# Mutating a nanobody against human neurotrophin-3

The target is human neurotrophin-3: YAEHKSHRGEYSVCDSESLWVTDKSSAIDIRGHQVTVLGEIKTGNSPVKQYFYETRCKEARPVKNGCRGIDDKHWNSQCKTSQTYVRALTSENNKLVGWRWIRIDTSCVCALSRKIGRT

The starting nanobody, numbered sequentially along its chain, is: EVQLVESGGGLVQPGGSLTLSCAASGFSSSDILMAWYRQAPGKKRELVAGITSRGDYFYMDSVKGRFTISRDNAKNSVYLQMNSLRAEDTAVYYCAAGGEYDDYKEYWGQGTLVTVSS

Predicted structure:
């Protein structure tokens, strides 16, 4: 009986890592400005630190020619970290502190482009 | 017109206490963040403490455990209880307020002087 079980497994095209970032002190907000992330906020009697769950690519090329499982004769490929916006309490020079949308790393995706001259 | 009126500054000995008050008027939104900043001569203005409309609060590290911020939302007033005052707390204290979310229009009071000296 042929060994075809490999086609039923799920393989990641890109390798990612996820972690709680517990010491973020600066970020880029939705306007493109660098802001300071406040380290500690209290809600009632409970301290709450601003922690961010971030996911990023481990590497741009998990295999020699880019993303795993991509036909490298026809495609350039690389893994790219993508970002999202979350609310954080921040300050900016000479501005009142406030809630701002800041960029955090949120996923790792394979980006493809066609190779010229191979179509 | 938005106005912020500070009071409660003065001269106090090291180890002493003061309460600062700030009354805000003229805001059209209930989502108002209020904060205290201070500026010593020759230094940049720095955040001391702040409090959100929901009562979430925060302090700079050097005042934690000594200063307490509170607010009365019905009066749009914020208070800063300052205990165990030190010479390095000497500064002009400013009340600041503004829209808490994505609205960065901000208002500042005239300041109230706190002097901590023997």
């Amino acid at each position: 009986y042929a060994e075809h079980k490999s086609h039923r497994g799920e393989y990641s095209v890109c390798d990612s890592e996820s972690l709680w970032v517990t010491d973020k002190s600066s970020a880029i907000d939705i306007r493109g400005h660098q802001v300071t992330v406040l380290g500690e906020i209290k809600t009632g009697n409970s301290p709450v630190k601003q922690y961010f769950y971030e996911t990023r690519c481990k590497e741009a090329r998990p295999v020699k020619n880019g993303c795993r499982g991509i036909d490298d004769k026809h495609w350039n490929s690389q893994c790219k970290t993508s970002q999202t916006y979350v609310r954080a309490l921040t300050s900016e020079n000479n501005k009142l502190v406030g809630w701002r949308w800041i960029r955090i790393d949120t996923s790792c995706v394979c980006a493809l482009s066609r190779k010229i001259g191979r179509t | 017109e938005v106005q912020l009126v500070e009071s409660g500054g003065g001269l106090v000995q090291p180890g002493g206490s003061l309460t600062l008050s700030c009354a805000a008027s003229g805001f059209s939104s209930s989502d108002i963040l209020m904060a205290w900043y201070r500026q010593a001569p020759g230094k940049k203005r720095e955040l001391v403490a702040g409090i959100t409309s929901r009562g979430d609060y925060f302090y700079m590290d050097s005042v934690k455990g000594r200063f307490t911020i509170s607010r009365d939302n019905a009066k749009n007033s914020v208070y800063l209880q300052m205990n165990s005052l030190r010479a390095e707390d000497t500064a002009v204290y400013y009340c600041a307020a503004g829209g808490e979310y994505d609205d960065y229009k901000e208002y500042w009071g005239q300041g109230t002087l706190v002097t901590v000296s023997s």

Every structure and binding outcome here comes from computational prediction rather than measurement.

## The CDRs facing target K42 and K95 to W99

As far as predicted binding goes, L33V in CDR1 is neutral. Valine is a carbon shorter than leucine but still reaches target L96 and V97, so this hydrophobic patch seems to accept either. The starting design remains the incumbent.

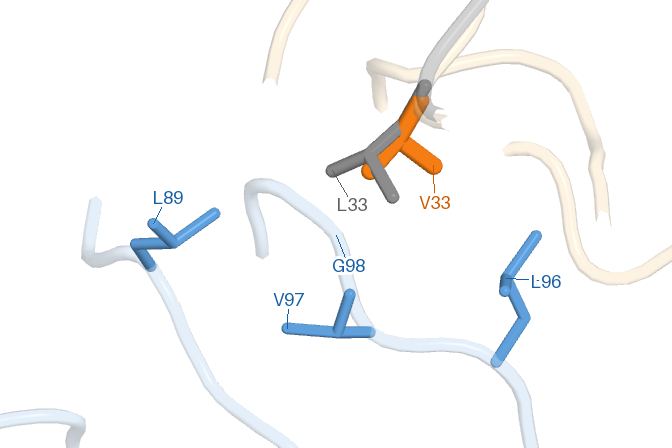
L33V beside target L89, L96 and V97, with the old side chain gray, the new one orange and the target blue. Here and below, any dashes link polar atoms that lie close in one sampled model; the text counts only contacts that most of the models share.

Owing to Y57D in CDR2 plus A97L and E100F in CDR3, the modelled complex weakens sharply. In the incumbent, Y57 pairs its backbone with target K42, A97 grazes target L96, and E100 hydrogen-bonds to target W99 through both backbone and side chain. This candidate has no reliable placement, so I can't tell which mutation hurts.

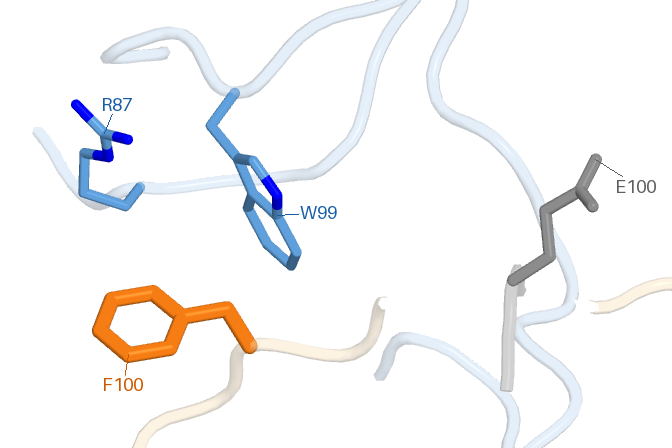
E100F near target R87 and W99, with the old binder laid onto the new pose.

The A97F, Y104D, E106Y variant of CDR3 is predicted to bind less tightly than the incumbent. F97 still only grazes target L96, while D104 replaces packing against target R31 with a salt bridge. Y106 lies against target K95 and L96 but lacks the glutamate's hydrogen bond to the L96 backbone. Whatever the new charge pair offers, it doesn't rescue the set.

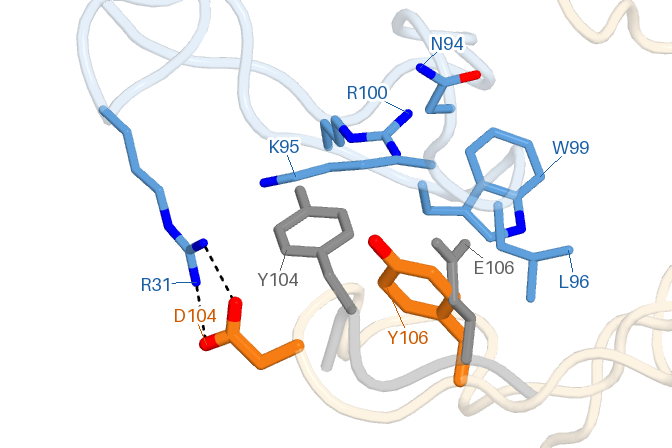
E106Y and Y104D with target R31, K95 and L96.

With Y57F, E100L and Y104D, computed affinity is far lower than the incumbent's. The first two remove polar groups from residues that hydrogen-bond to target G44 and W99, respectively. That could matter, but the new pose is too uncertain to check.

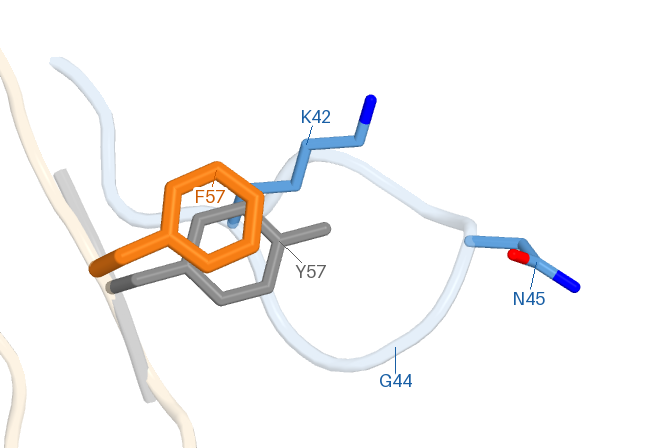
Y57F beside target K42, G44 and N45.

Introducing E100Y, D102Y and E106M is expected to lower binding greatly. CDR3 gives up acids that hydrogen-bond to target W99 and L96, along with D102, which has no consistent partner. No convincing binding mode emerges, leaving the cause unresolved.

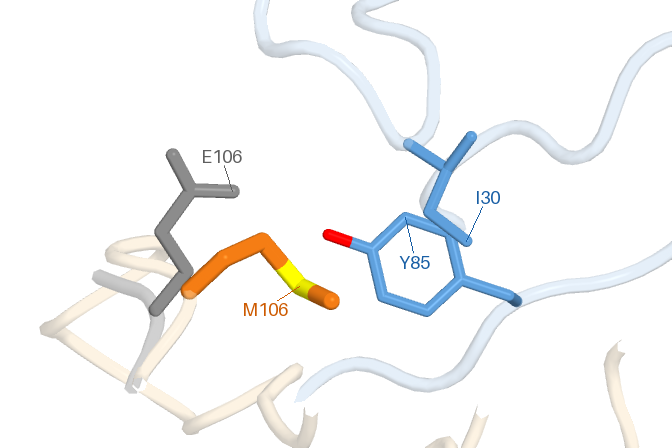
E106M with target I30 and Y85, the old binder superimposed on the new pose.

For L33I, F58R and Y104Q, the prediction is much weaker binding. The incumbent's F58, in CDR2, nestles among target L38, L89 and V97. A charged arginine plausibly suits that greasy patch poorly, though mixed mutations and an unsettled pose make this only an inference.

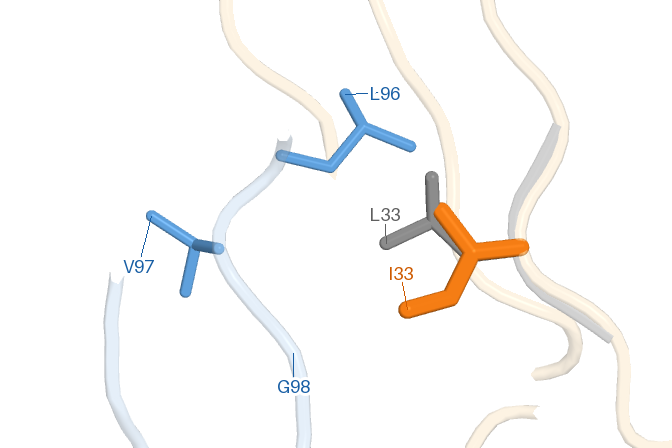
L33I near target L96, V97 and G98, with the old binder overlaid on the new pose.

## CDR2 and CDR3 around target W99

For predicted binding, the combination of T52L, Y57T and Y104D is highly beneficial. In CDR2, T52 hardly reaches target W99, whereas L52 rests against it. T57 gives up the tyrosine's packing against target K42 and its bond to target G44 but keeps the backbone pairing, which needs no ring. D104 has no steady partner here.

Elsewhere, framework L47 meets target V97, binder D102 meets target R100, and binder D56 trades its hydrogen bond to target T43 for packing. Leucine covering the tryptophan is an attractive explanation, but no candidate isolates it. All three mutations carry forward in the new incumbent.

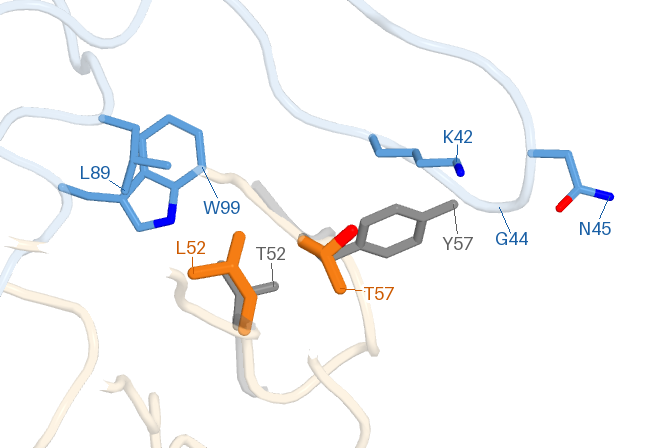
Y57T and T52L with target K42, G44, L89 and W99.

Owing to S29I in CDR1 plus G98T and E106A in CDR3, the predicted complex weakens greatly. I29 finds no partner, T98 presses on target L96, and A106 keeps only its packing against that leucine. Binder L33 loses target L96 and V97, and binder L52 loses target W99. Perhaps a branched side chain in place of glycine pushes these surfaces apart.

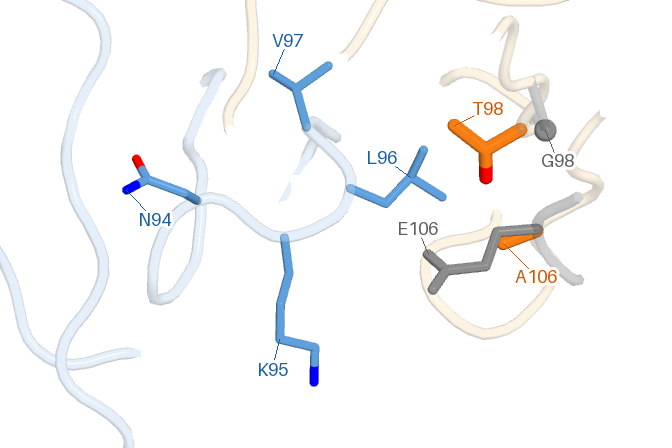
E106A and G98T beside target K95, L96 and V97.

The E100Y variant is modelled to bind far less tightly than the incumbent. Tyrosine keeps the backbone pairing and packing with target W99 but loses the side-chain hydrogen bond. Binder L47, L52 and D56 also lose packing against target V97, W99 and I41, respectively. Since this mutation stands alone, I infer that the bulky ring disturbs the fit well beyond its own site.

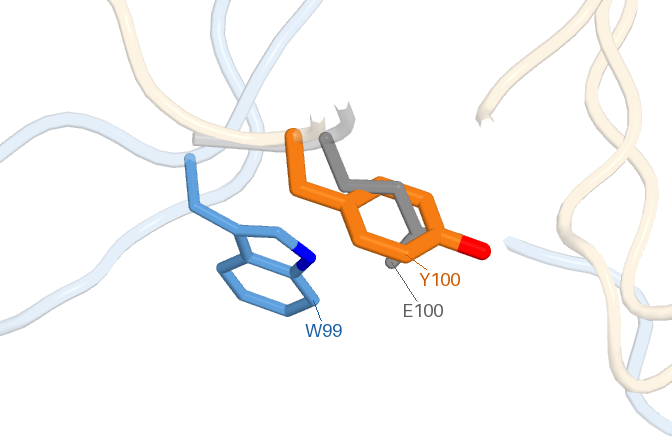
E100Y beside target W99.

With D56M, E100Q and Y101I, predicted affinity is much lower. M56 keeps CDR2 against target I41 and T43, and I101 keeps CDR3 against target R87 and W99. Q100, despite resembling glutamate in shape, loses steady contact altogether. That makes it my main suspect, although its companions may contribute.

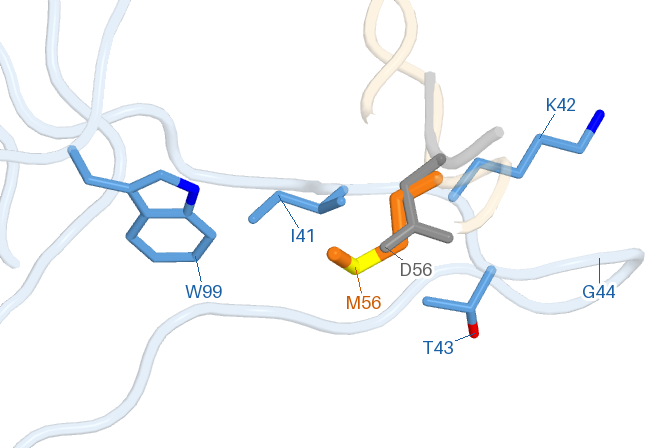
D56M with target I41, K42, T43 and W99.

## Target L38, L89 and the loop around L96

Introducing F58L is expected to lower binding. The phenyl ring spans target L38, L89 and V97, whereas leucine reaches only L38, and framework L47 comes off target V97 too. Binder D104 gains a salt bridge to target R31, which fails to compensate. Position 58 apparently needs reach as well as hydrophobicity.

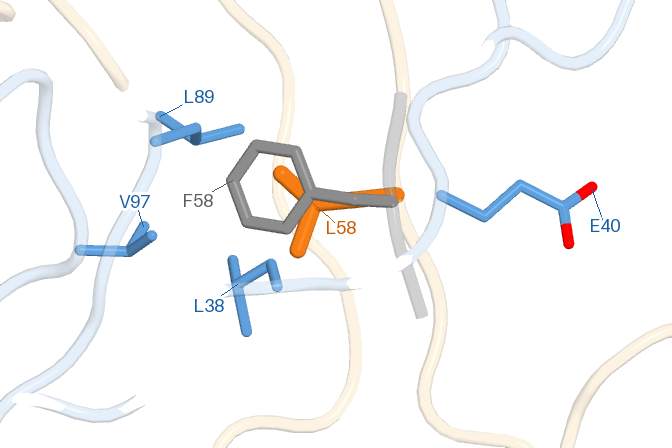
F58L among target L38, E40, L89 and V97.

For E106A alone, the call is slightly improved predicted binding, and it becomes the incumbent. Alanine stays against target L96 while giving up the bond to its backbone and the contact with target K95. Binder D104 now forms a salt bridge with target R31, while binder D102 leaves target R100. Removing a nearby acid may help D104 settle. The result also points toward S29I or G98T as the trouble in the earlier combination.

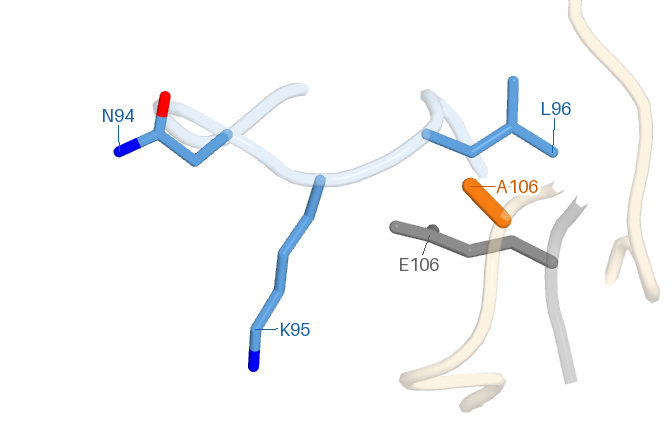
E106A beside target N94, K95 and L96.

As far as modelled binding goes, F58W with G99E and D104Y is strongly detrimental. W58 touches the same target residues as phenylalanine, and E99 in CDR3 has no regular partner. Y104 forfeits the aspartate's salt bridges to target R31 and K95, although binder D103 picks up R31. Binder D102 also loses its links to target R87 and W99. The reshuffled CDR3 looks responsible, but that doesn't clear tryptophan.

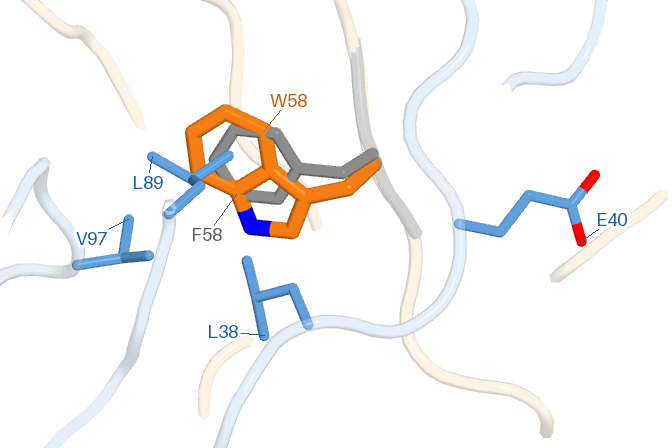
F58W with target L38, E40, L89 and V97.

## The middle of CDR3 and target R87 to R100

With T57Q, G99V and E100I, the computed complex weakens severely. The incumbent's T57 and E100 pair their backbones with target K42 and W99. Adjacent beta-branched residues could distort CDR3 at the latter pairing, but there is no trustworthy pose to confirm it.

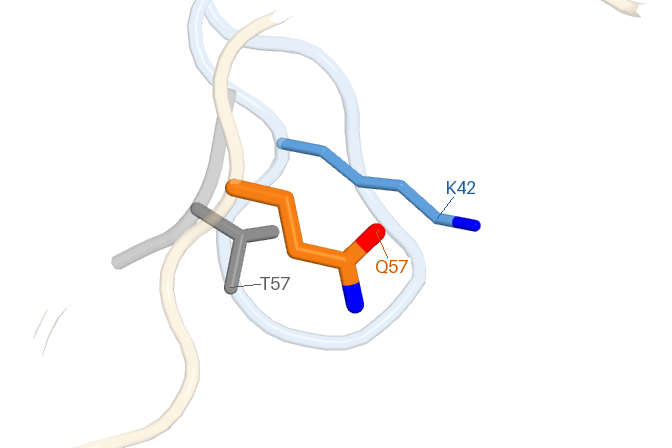
T57Q beside target K42.

The M34V, G99D, D103P variant is predicted to bind slightly more tightly, and takes over as incumbent. Neither V34 in CDR1 nor D99 holds a target contact. Where D103 only brushes target R100, P103 lies against target L96, G98 and R100. Binder E100 regains its side-chain bond to target W99, absent in the previous incumbent, while binder D102 loses its bonds to target R87 and W99. Proline may supply both nonpolar surface and a stiffer loop, though the credit belongs to the set.

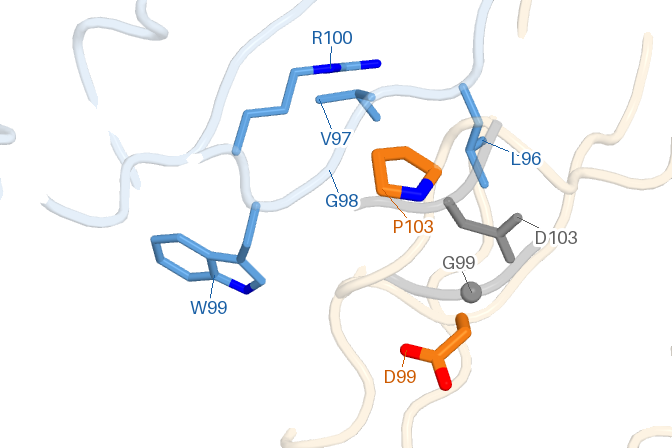
D103P and G99D along target L96 to R100.

The Y101L variant's computed affinity seems slightly lower than the incumbent's. Tyrosine lies against both target R87 and W99, while leucine keeps only W99. Framework Y37 also loses its hydrogen bond to the target K95 backbone. New contacts, from binder M60 to target L38 and binder P103 to the target L96 backbone, may soften the cost of the shorter reach.

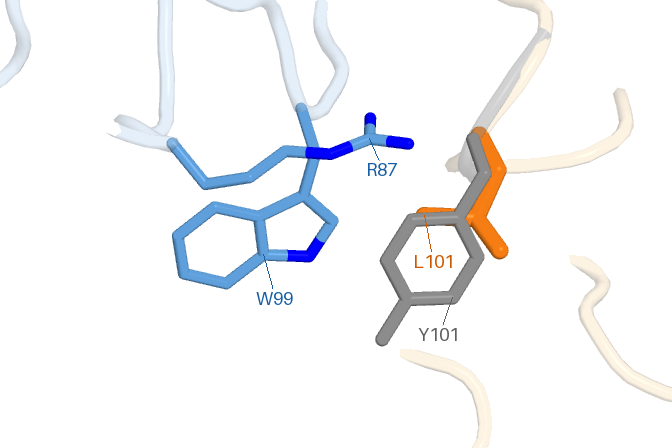
Y101L with target R87 and W99.

## The surface surrounding target L96 and V97

Introducing L33I is expected to leave binding about the same, so the incumbent stays. Isoleucine covers target L96 and V97 as leucine does. Binder L52 shifts from target W99 to L89 without evident cost, a reason not to overrate that particular tryptophan contact.

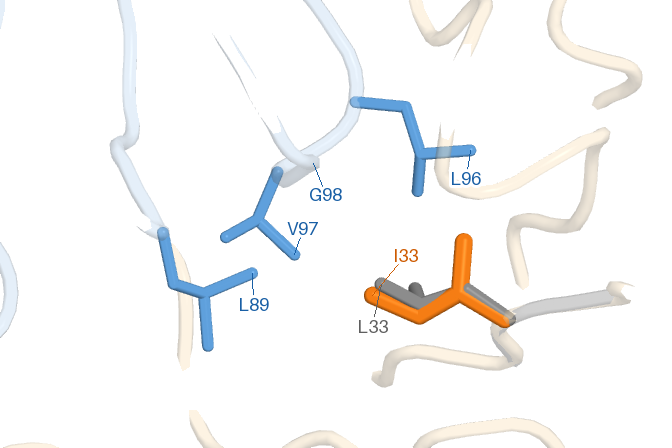
L33I beside target L89, L96 and V97.

For L52V, F58N and A106I, the prediction is greatly weakened binding. The incumbent uses these positions to cover target W99, the patch around target L89, and target L96, respectively. The candidate can't be placed with confidence. Small, polar asparagine is a likely culprit, given that even leucine falls short at 58.

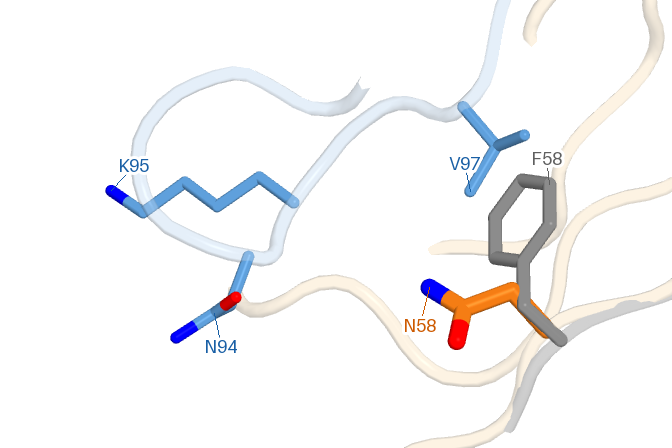
F58N near target N94, K95 and V97, with the old binder laid onto the new pose.

In terms of predicted binding, L33W with A96L and D104Q is very detrimental. Binder positions 33 and 96, the latter at the base of CDR3, both border target L96, so enlarging them may crowd it. Glutamine also removes the charge that pairs with target R31 and K95. Both explanations remain guesses without a dependable pose.

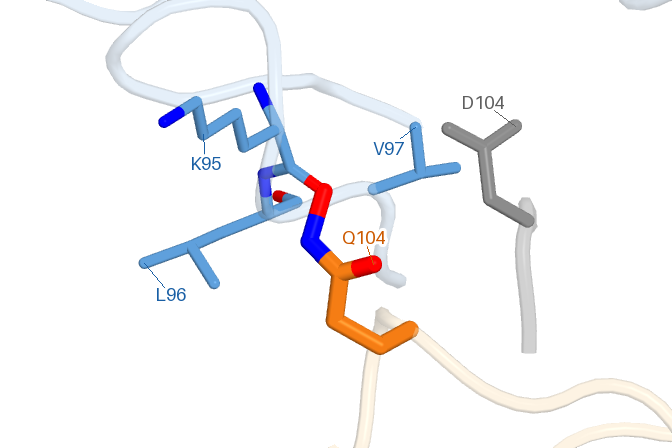
D104Q with target K95, L96 and V97, the old binder superimposed on the new pose.

## The interface as a whole

The best design carries M34V, T52L, Y57T, G99D, D103P, Y104D and E106A: EVQLVESGGGLVQPGGSLTLSCAASGFSSSDILVAWYRQAPGKKRELVAGILSRGDTFYMDSVKGRFTISRDNAKNSVYLQMNSLRAEDTAVYYCAAGDEYDPDKAYWGQGTLVTVSS

It is predicted to bind far better than the starting nanobody, with moderate confidence in the modelled interface.

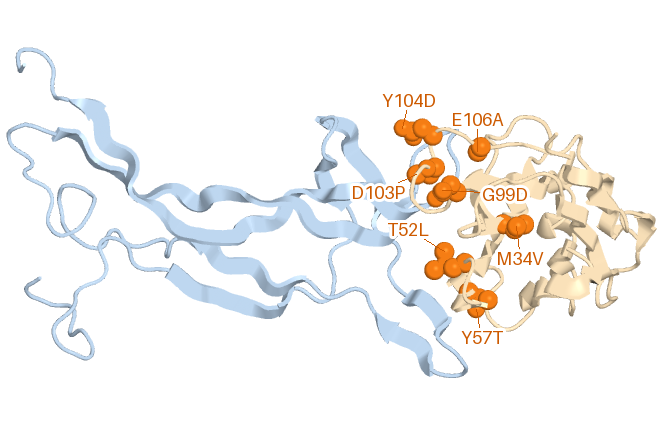
The final complex, with the target pale blue, the binder pale orange and side chains that differ from the start as orange spheres.

The predictions favor closely fitted hydrophobic coverage of this target. On the binder, that means phenylalanine at 58 across target L38, L89 and V97, and a medium aliphatic residue at 33 against target L96 and V97, where leucine, valine and isoleucine perform alike. Tyrosine at 101 is mildly preferred to leucine against target R87 and W99, and alanine suffices at 106. Binder L52 and P103 extend the coverage, though each is supported only as part of a group.

The favored polar contacts are binder E100 with target W99, backbone pairing from binder position 57 to target K42, and binder D104 between target R31 and K95. The framework takes part too, although it is untested by mutation: Y37 bonds to the target backbone at K95 and V97, L47 touches target V97, and K64 pairs with target E40.

Above all, the predictions argue against replacing binder E100, since every candidate that does so fares far worse. They also disfavor shrinking F58 and, less certainly because the mutations come in groups, making it polar or adding bulk at binder positions 33 and 96 to 98.